Editing a minibinder against RimM

The target is ribosome maturation factor RimM from Gammaproteobacteria.

Target sequence: MSKDKQAAPGQPLVVGRITSVFGVKGWVKLYSHTDPMQGIFDYPNWWLKTASGWKSIELNQGRLQGRGLVAAVKGYNDRDLVKEICGMDVYIDASNLPDLDDGDYYWSQLEGLKVITKEGVLLGKVFQMMETGANDVLVVRACEGSFDREERLLPYVPDQYVLSVNLEQQEMVVDWDPEF

Starting binder sequence: DDDEEKARLKRQLKRIGKEAQEILEAAGEDSVSDRRLYFMERFTKAMLRQVNRLEPRIDRISNRYFEEQLFLVKAFLRDVDAALKRLYARRRRR

Computed backbone of the complex, before any changes:
């Protein structure tokens, strides 16, 4: 018996976005959330969230083009077809990923979390992760109810500056002086 | 309490110094991407702002040790920022 085709990802994890058409032969430009950015090509089975539900697509080829990424998707071989998927986020099924150690998280899991000090002060939400080559850095932007309207750049160092992450409640607790 | 404030100031100066040193070491590695250099610059600028926020607190305690540490950390951050700018300038001239 052949295996039934999966109708949706078991655990959807956003890893990038199809941004625009590249050329006339059905290639697209990509924004990647992976590090290194070509790592998105290690996952050839992608999912798109469409208005009618999940759509599975399969990467045919991907490569670096200048400072960005381009890809060809199986079955999307002309410009008009690929326009239909431009603007869509690219997901993978995280249930197939290797287990991470306790306290390790993918960057897409951290983006959007409320950042609260151990004293209970809301600093904002994680807008973006920055890779500096040293510690990764949380870009925390103000949200409704935040202590102030300041953007903060916090080093992502578990157990030192980041005390806990609660994905169920979408909260991160930090040891951070709100005056900074 | 004055002792608690000194402890907090010492922690912040030590943290900033450590983070600045780590950025400088990363900037000295081969094959640093333009994107990483941009992020290093952003983080260094954020640390400079943090040091500027420490200055009035250190002025209030009027303690020579903290004044000297503030001066050293600030000078170091400016050296890191200048090093990053030189790396950007070389790449942008091509």
């Amino acid at each position: 018996m052949s295996k039934d085709k999966q109708a949706a990802p078991g655990q959807p994890l956003v890893v990038g976005r199809i941004t625009s058409v590249f050329g006339v032969k059905g290639w697209v430009k990509l924004y990647s959330h992976t590090d290194p950015m070509q790592g998105i090509f290690d996952y050839p089975n992608w999912w798109l969230k469409t208005a009618s539900g999940w759509k599975s697509i399969e990467l045919n080829q991907g490569r670096l083009q200048g400072r960005g990424l381009v890809a060809a998707v199986k079955g999307y071989n002309d410009r008009d077809l690929v326009k239909e998927i431009c603007g869509m986020d690219v997901y993978i099924d995280a249930s197939n990923l290797p287990d991470l150690d306790d306290g390790d998280y993918y960057w897409s899991q951290l983006e959007g979390l409320k950042v609260i000090t151990k004293e209970g002060v809301l600093l904002g939400k994680v807008f973006q992760m920055m890779e500096t080559g040293a510690n990764d850095v949380l870009v925390v932007r103000a949200c409704e109810g935040s202590f102030d309207r300041e953007e903060r750049l916090l080093p992502y160092v578990p157990d030192q500056y980041v005390l806990s992450v609660n994905l169920e409640q979408q909260e991160m607790v930090v040891d951070w002086d709100p005056e900074f | 309490d004055d002792d608690e404030e000194k402890a907090r100031l010492k922690r912040q100066l030590k943290r900033i110094g450590k983070e600045a040193q780590e950025i400088l070491e990363a900037a000295g590695e081969d094959s640093v991407s333009d994107r990483r250099l941009y992020f290093m610059e952003r983080f260094t600028k954020a640390m400079l702002r943090q040091v500027n926020r420490l200055e009035p607190r250190i002025d209030r305690i009027s303690n020579r040790y903290f004044e000297e540490q503030l001066f050293l950390v600030k000078a170091f951050l400016r050296d890191v920022d200048a090093a990053l700018k030189r790396l950007y300038a070389r790449r942008r001239r091509r």

All structures and binding effects described here are computed predictions, not laboratory measurements.

Q: Should the binder edits E19->M and R53->H go into the affinity-maturation round together?

A: No; they are predicted to undermine binding severely. In the starting design, our first incumbent, E19 on helix 1 hydrogen-bonds to target N135 and rests against P155. R53 on helix 2 forms a salt bridge with target E150, hydrogen-bonds to the backbone of E179 and F180, and leans on F180. The edited design has no reliable placement. Both edits give up a charged side chain, so neither can be singled out.

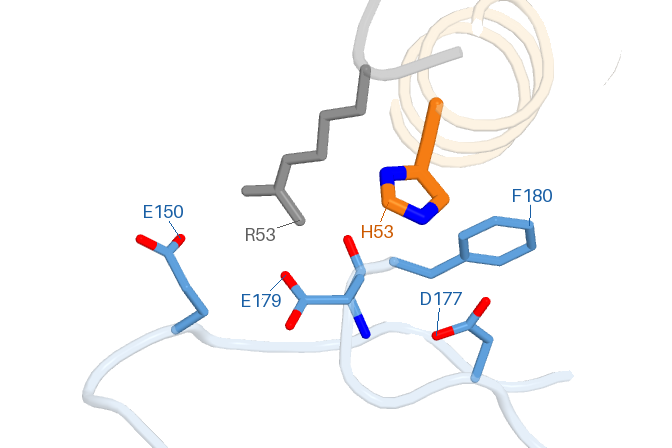
R53->H near target E150, D177, E179 and F180, with the old side chain gray, the new one orange and target residues blue. Here and below, any dashes link polar atoms that lie close in one sampled model; a bond that most other predictions lack is treated as absent in the text.

Q: Does G17->A disrupt the binder's association with the target?

A: Yes, predicted association is badly disrupted. G17, on helix 1, has no lasting contact with the target, yet the alanine design cannot be docked with confidence. Alanine usually suits a helix, and the contacts do not explain this result.

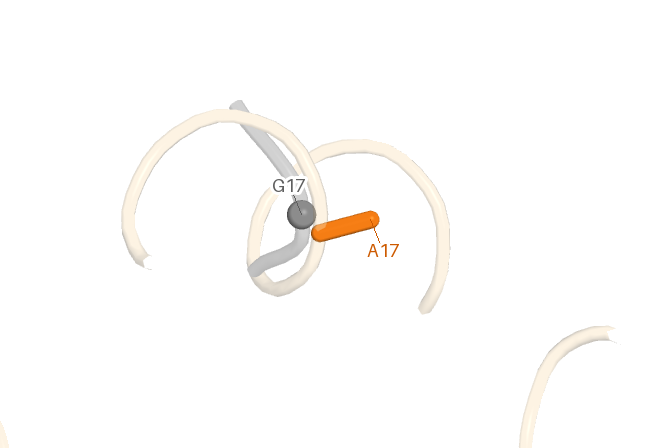
G17->A overlaid on the incumbent's pose, with no target residue near enough to draw.

Q: Do F39->Y and A46->S together reduce binding to the target?

A: Yes, they reduce predicted binding. On helix 2, F39 lies against target M130 and E131, and A46 against L153. After the edits the binder's position is uncertain. Each adds a hydroxyl near a hydrophobic strand residue, which could be costly, but this design cannot separate their effects.

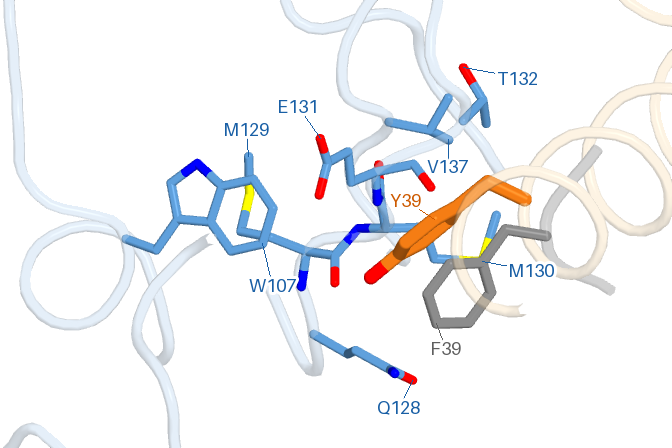
F39->Y overlaid on the incumbent's pose, near target residues including M130, E131 and T132.

Q: Should I23->R go into the affinity-maturation round?

A: No; it seems to undermine binding in the model. I23 on helix 1 sits against T132, in a target loop running from E131 to N135. With arginine, no dependable binding arrangement emerges. A long, charged side chain may fit poorly where a compact hydrophobic one meets the loop.

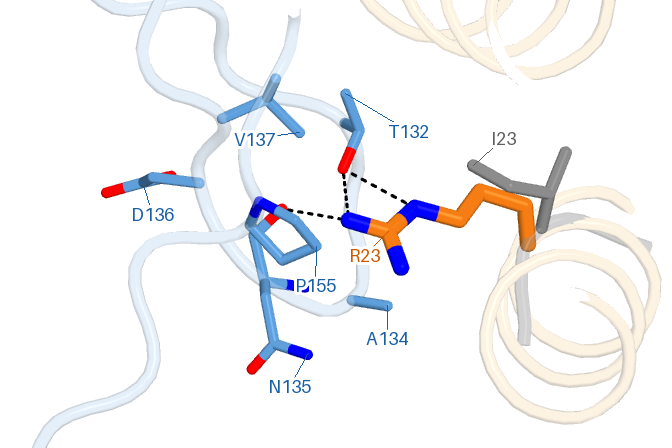
I23->R near target residues including T132, A134 and N135.

Q: Do I23->V and R36->L disrupt the binder's association with the target?

A: Yes, computed association is disrupted. I23 touches target T132, while R36 on helix 2 lies along E131, T132 and G133 and forms a salt bridge with E131. In the edited design the binder sits differently, and neither new residue keeps a steady contact. Shortening one side chain and making the other nonpolar may together loosen the hold on this loop.

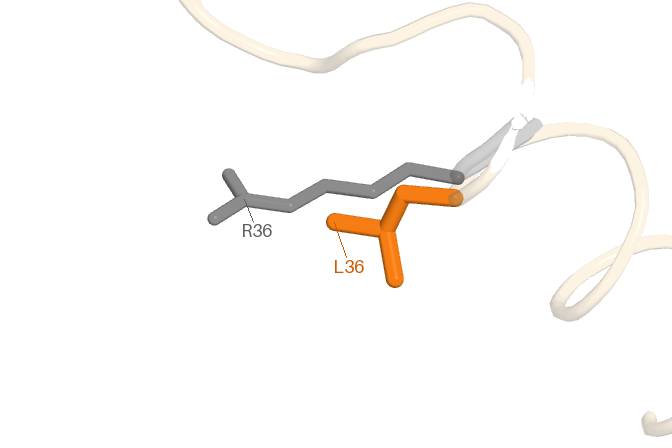
R36->L with the incumbent overlaid on the edited design's pose, and no target residue near enough to draw.

Q: Does A26->L reduce binding to the target?

A: Yes, it is predicted to reduce it. A26 on helix 1 touches target G133, and leucine reaches A134 as well. Elsewhere, binder I23 loses target T132, and binder F43 trades P155 for T132. The extra bulk appears to shift the neighboring packing, so a residue can gain contacts while the design suffers.

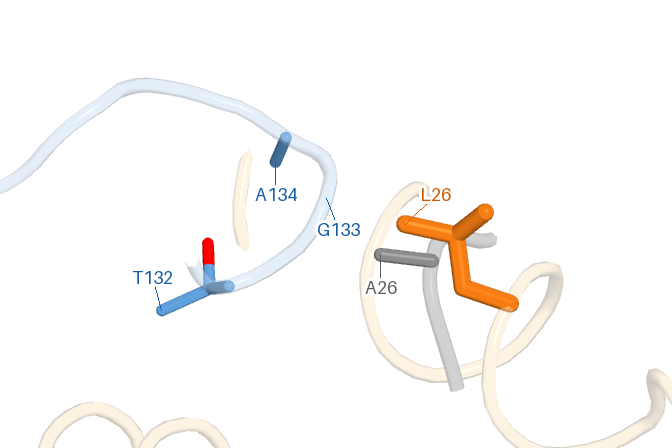
A26->L beside target T132, G133 and A134.

Q: Should R53->K go into the affinity-maturation round?

A: Yes; it seems to boost predicted binding, and this design becomes the incumbent. Lysine keeps the hydrogen bond to the backbone of target E179 and the contact with F180, but lacks arginine's salt bridge to E150 and backbone bond to F180. Its slimmer, still positive tip may suit this acidic region, though the contacts alone do not account for the gain.

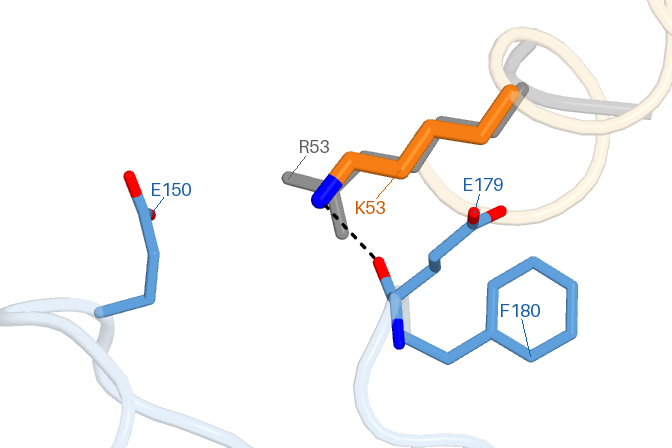
R53->K beside target E150, E179 and F180.

Q: Does A26->P disrupt the binder's association with the target?

A: Yes, modelled association is disrupted. The contact with target G133 disappears and the binder adopts another pose. Proline lacks the backbone hydrogen that a helix uses for bonding, so it may distort helix 1 where it meets the loop.

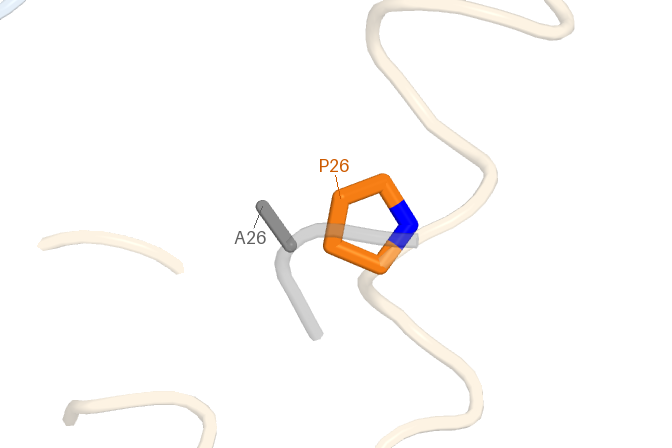
A26->P with the incumbent overlaid on the edited design's pose, and no target residue near enough to draw.

Q: Does E19->Y reduce binding to the target?

A: Yes, it sharply reduces predicted binding. In this incumbent, E19 touches target P155 without the hydrogen bond to N135 seen at the start. The tyrosine design finds no convincing placement. The site may need glutamate's charge, or may accommodate a rigid ring poorly.

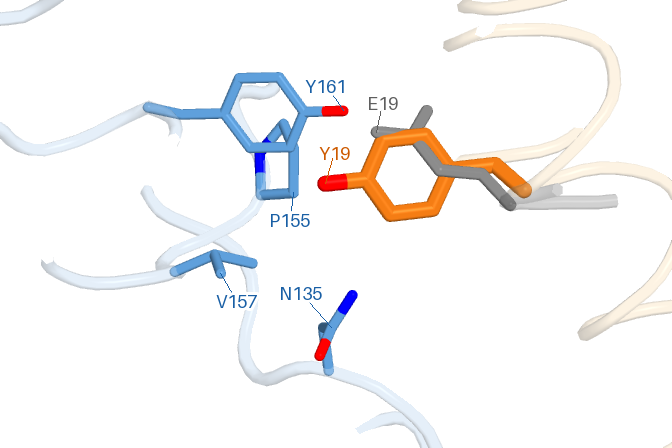
E19->Y overlaid on the incumbent's pose, near target N135, P155, V157 and Y161.

Q: Should R36->Q and M40->A go into the affinity-maturation round together?

A: Yes; they are expected to boost binding, and both enter the incumbent. Q36 still lies along target E131 to G133, with a hydrogen bond to E131 replacing the salt bridge. M40 presses against target T132, whereas A40 only grazes it. Meanwhile, binder E19 regains its bond to N135, A26 reaches A134 and F39 reaches T132. Smaller side chains may let the loop settle closer, although neither edit can take the credit alone.

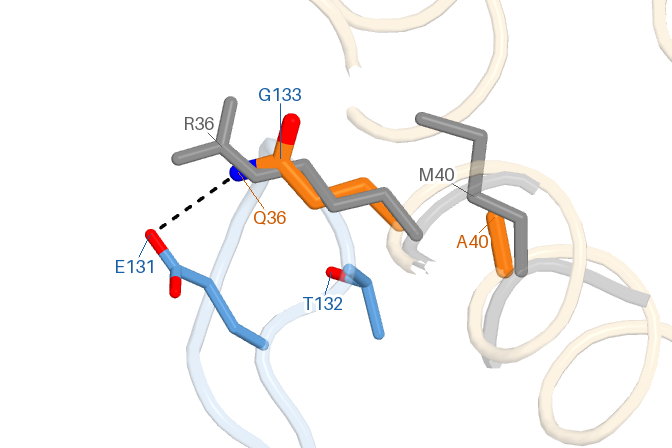
R36->Q and M40->A beside target E131, T132 and G133.

Q: Does A46->S disrupt the binder's association with the target?

A: No, predicted association is essentially unaffected, and the incumbent keeps A46. Serine touches target L153 just as alanine does, so this spot seems to tolerate a small hydroxyl. That makes F39->Y the likelier problem in the earlier pairing, though the binder has changed since then.

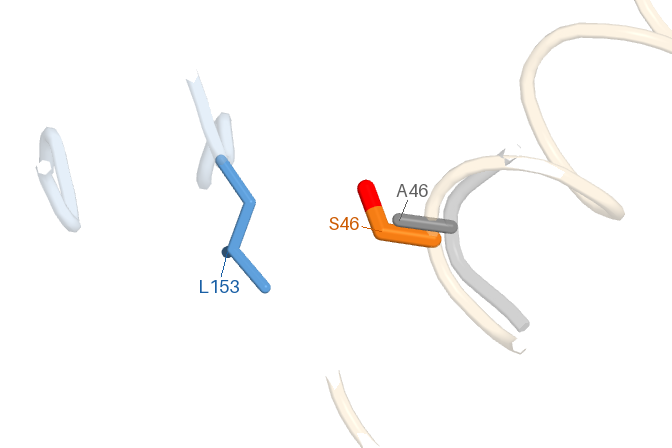
A46->S beside target L153.

Q: Do E19->Y and A40->P together reduce binding to the target?

A: Yes, computed binding falls steeply. In the incumbent, E19 bonds to target N135 and touches P155, while A40 brushes T132. The edited design has no trustworthy pose. Tyrosine has already fared badly alone, and proline could bend helix 2, but its share of the loss is unknown.

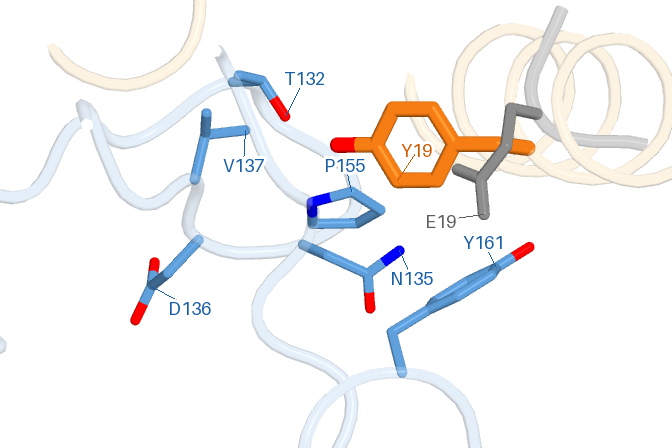
E19->Y near target residues including N135, P155 and Y161.

Q: Should F39->G go into the affinity-maturation round?

A: Yes; the model suggests it boosts binding, making this the new incumbent. F39 covers target M130, E131 and T132, which glycine hardly reaches. However, binder R35 gains a salt bridge with target E131 and K53 gains one with E150, while R57 loses one with E179. Removing the ring may let helix 2 sit more favorably, which would also fit the poor showing of the design carrying Y39.

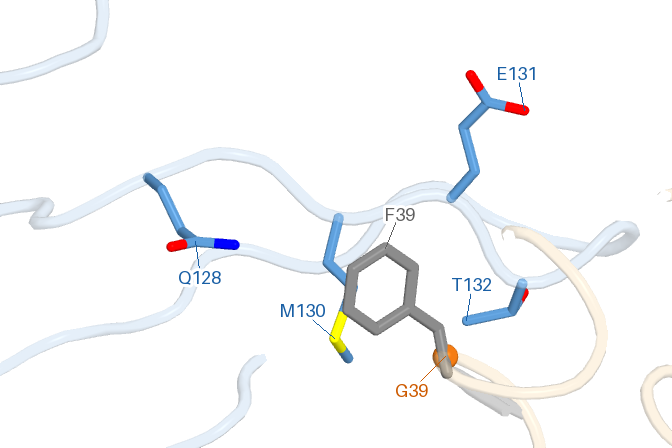
F39->G near target Q128, M130, E131 and T132.

Q: Do R11->K and A46->S disrupt the binder's association with the target?

A: Yes, predicted association is severely disrupted. In the incumbent, R11 on helix 1 forms a salt bridge with target D175, and A46 touches L153. With both edits, the binder cannot be placed reliably. Serine alone made little difference in the previous incumbent, so suspicion falls on lysine, which keeps the charge but lacks arginine's reach and forked tip. That edit is not tested alone, however.

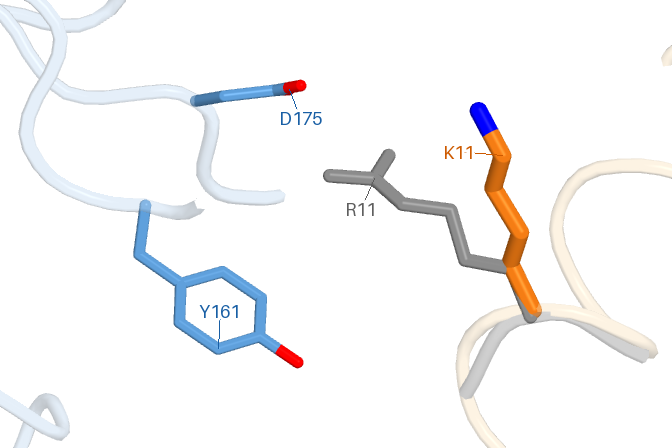
R11->K overlaid on the incumbent's pose, near target Y161 and D175.

Q: Does E19->Y reduce binding to the target now that the incumbent carries Q36, G39 and A40?

A: Yes, predicted binding drops greatly. Tyrosine touches target N135, P155, V157 and Y161, but loses glutamate's hydrogen bond to N135. Binder R15 gains a salt bridge with target D175 but leaves W176, which binder Q50 now touches, and K53 loses its backbone bond to E179. Broader contact apparently cannot make up for replacing glutamate and unsettling the wider interface.

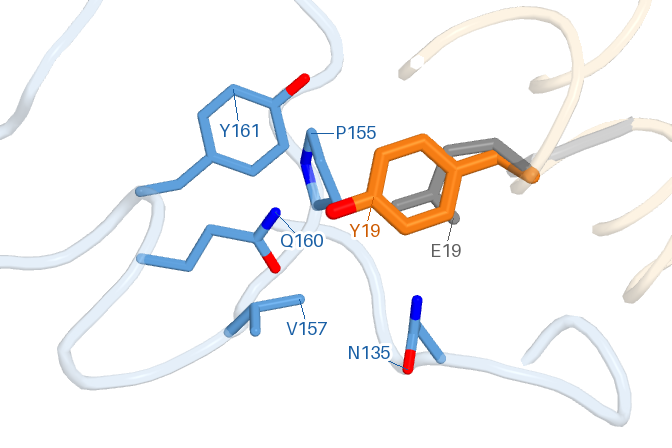
E19->Y near target N135, P155, V157, Q160 and Y161, with the incumbent overlaid on the edited design's pose.

The best design overall carries R36->Q, F39->G, M40->A and R53->K. It is predicted to bind far better than the starting design, with a confidently modelled interface.

Final binder sequence: DDDEEKARLKRQLKRIGKEAQEILEAAGEDSVSDRQLYGAERFTKAMLRQVNKLEPRIDRISNRYFEEQLFLVKAFLRDVDAALKRLYARRRRR

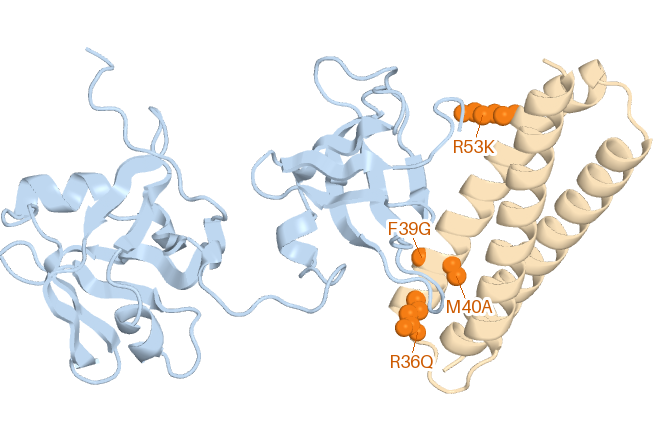
The whole final complex, with the target pale blue, the binder pale orange and side chains that differ from the start as orange spheres.

Against RimM, the predictions favor a close fit to the target's E131 to N135 loop. On helix 1, that means glutamate at 19 bonding to N135 alongside E22, isoleucine at 23 against T132, and a small alanine at 26. On helix 2, it means polar Q36 paired with small A40, glycine at 39, and R35 reaching target E131.

The modelled hydrophobic contacts come from binder F43 on target V137, L153 and P155, alanine or serine at 46 on L153, and Q12, Q50 and L54 around target F180, with binder R15 against Y161 and W176. Of these binder positions, only 46 is tested. Positive side chains meet the target's acidic residues: R11 with D175, R42 with E151, K53 with E150 and R57 with D177. Lysine is favored at 53, while arginine looks safer at 11.

The predictions argue against tyrosine at 19, arginine at 23, leucine or proline at 26, a ring at 39, and alanine in place of G17. Overall, they favor trimming bulk beside the target loop while keeping its polar partners.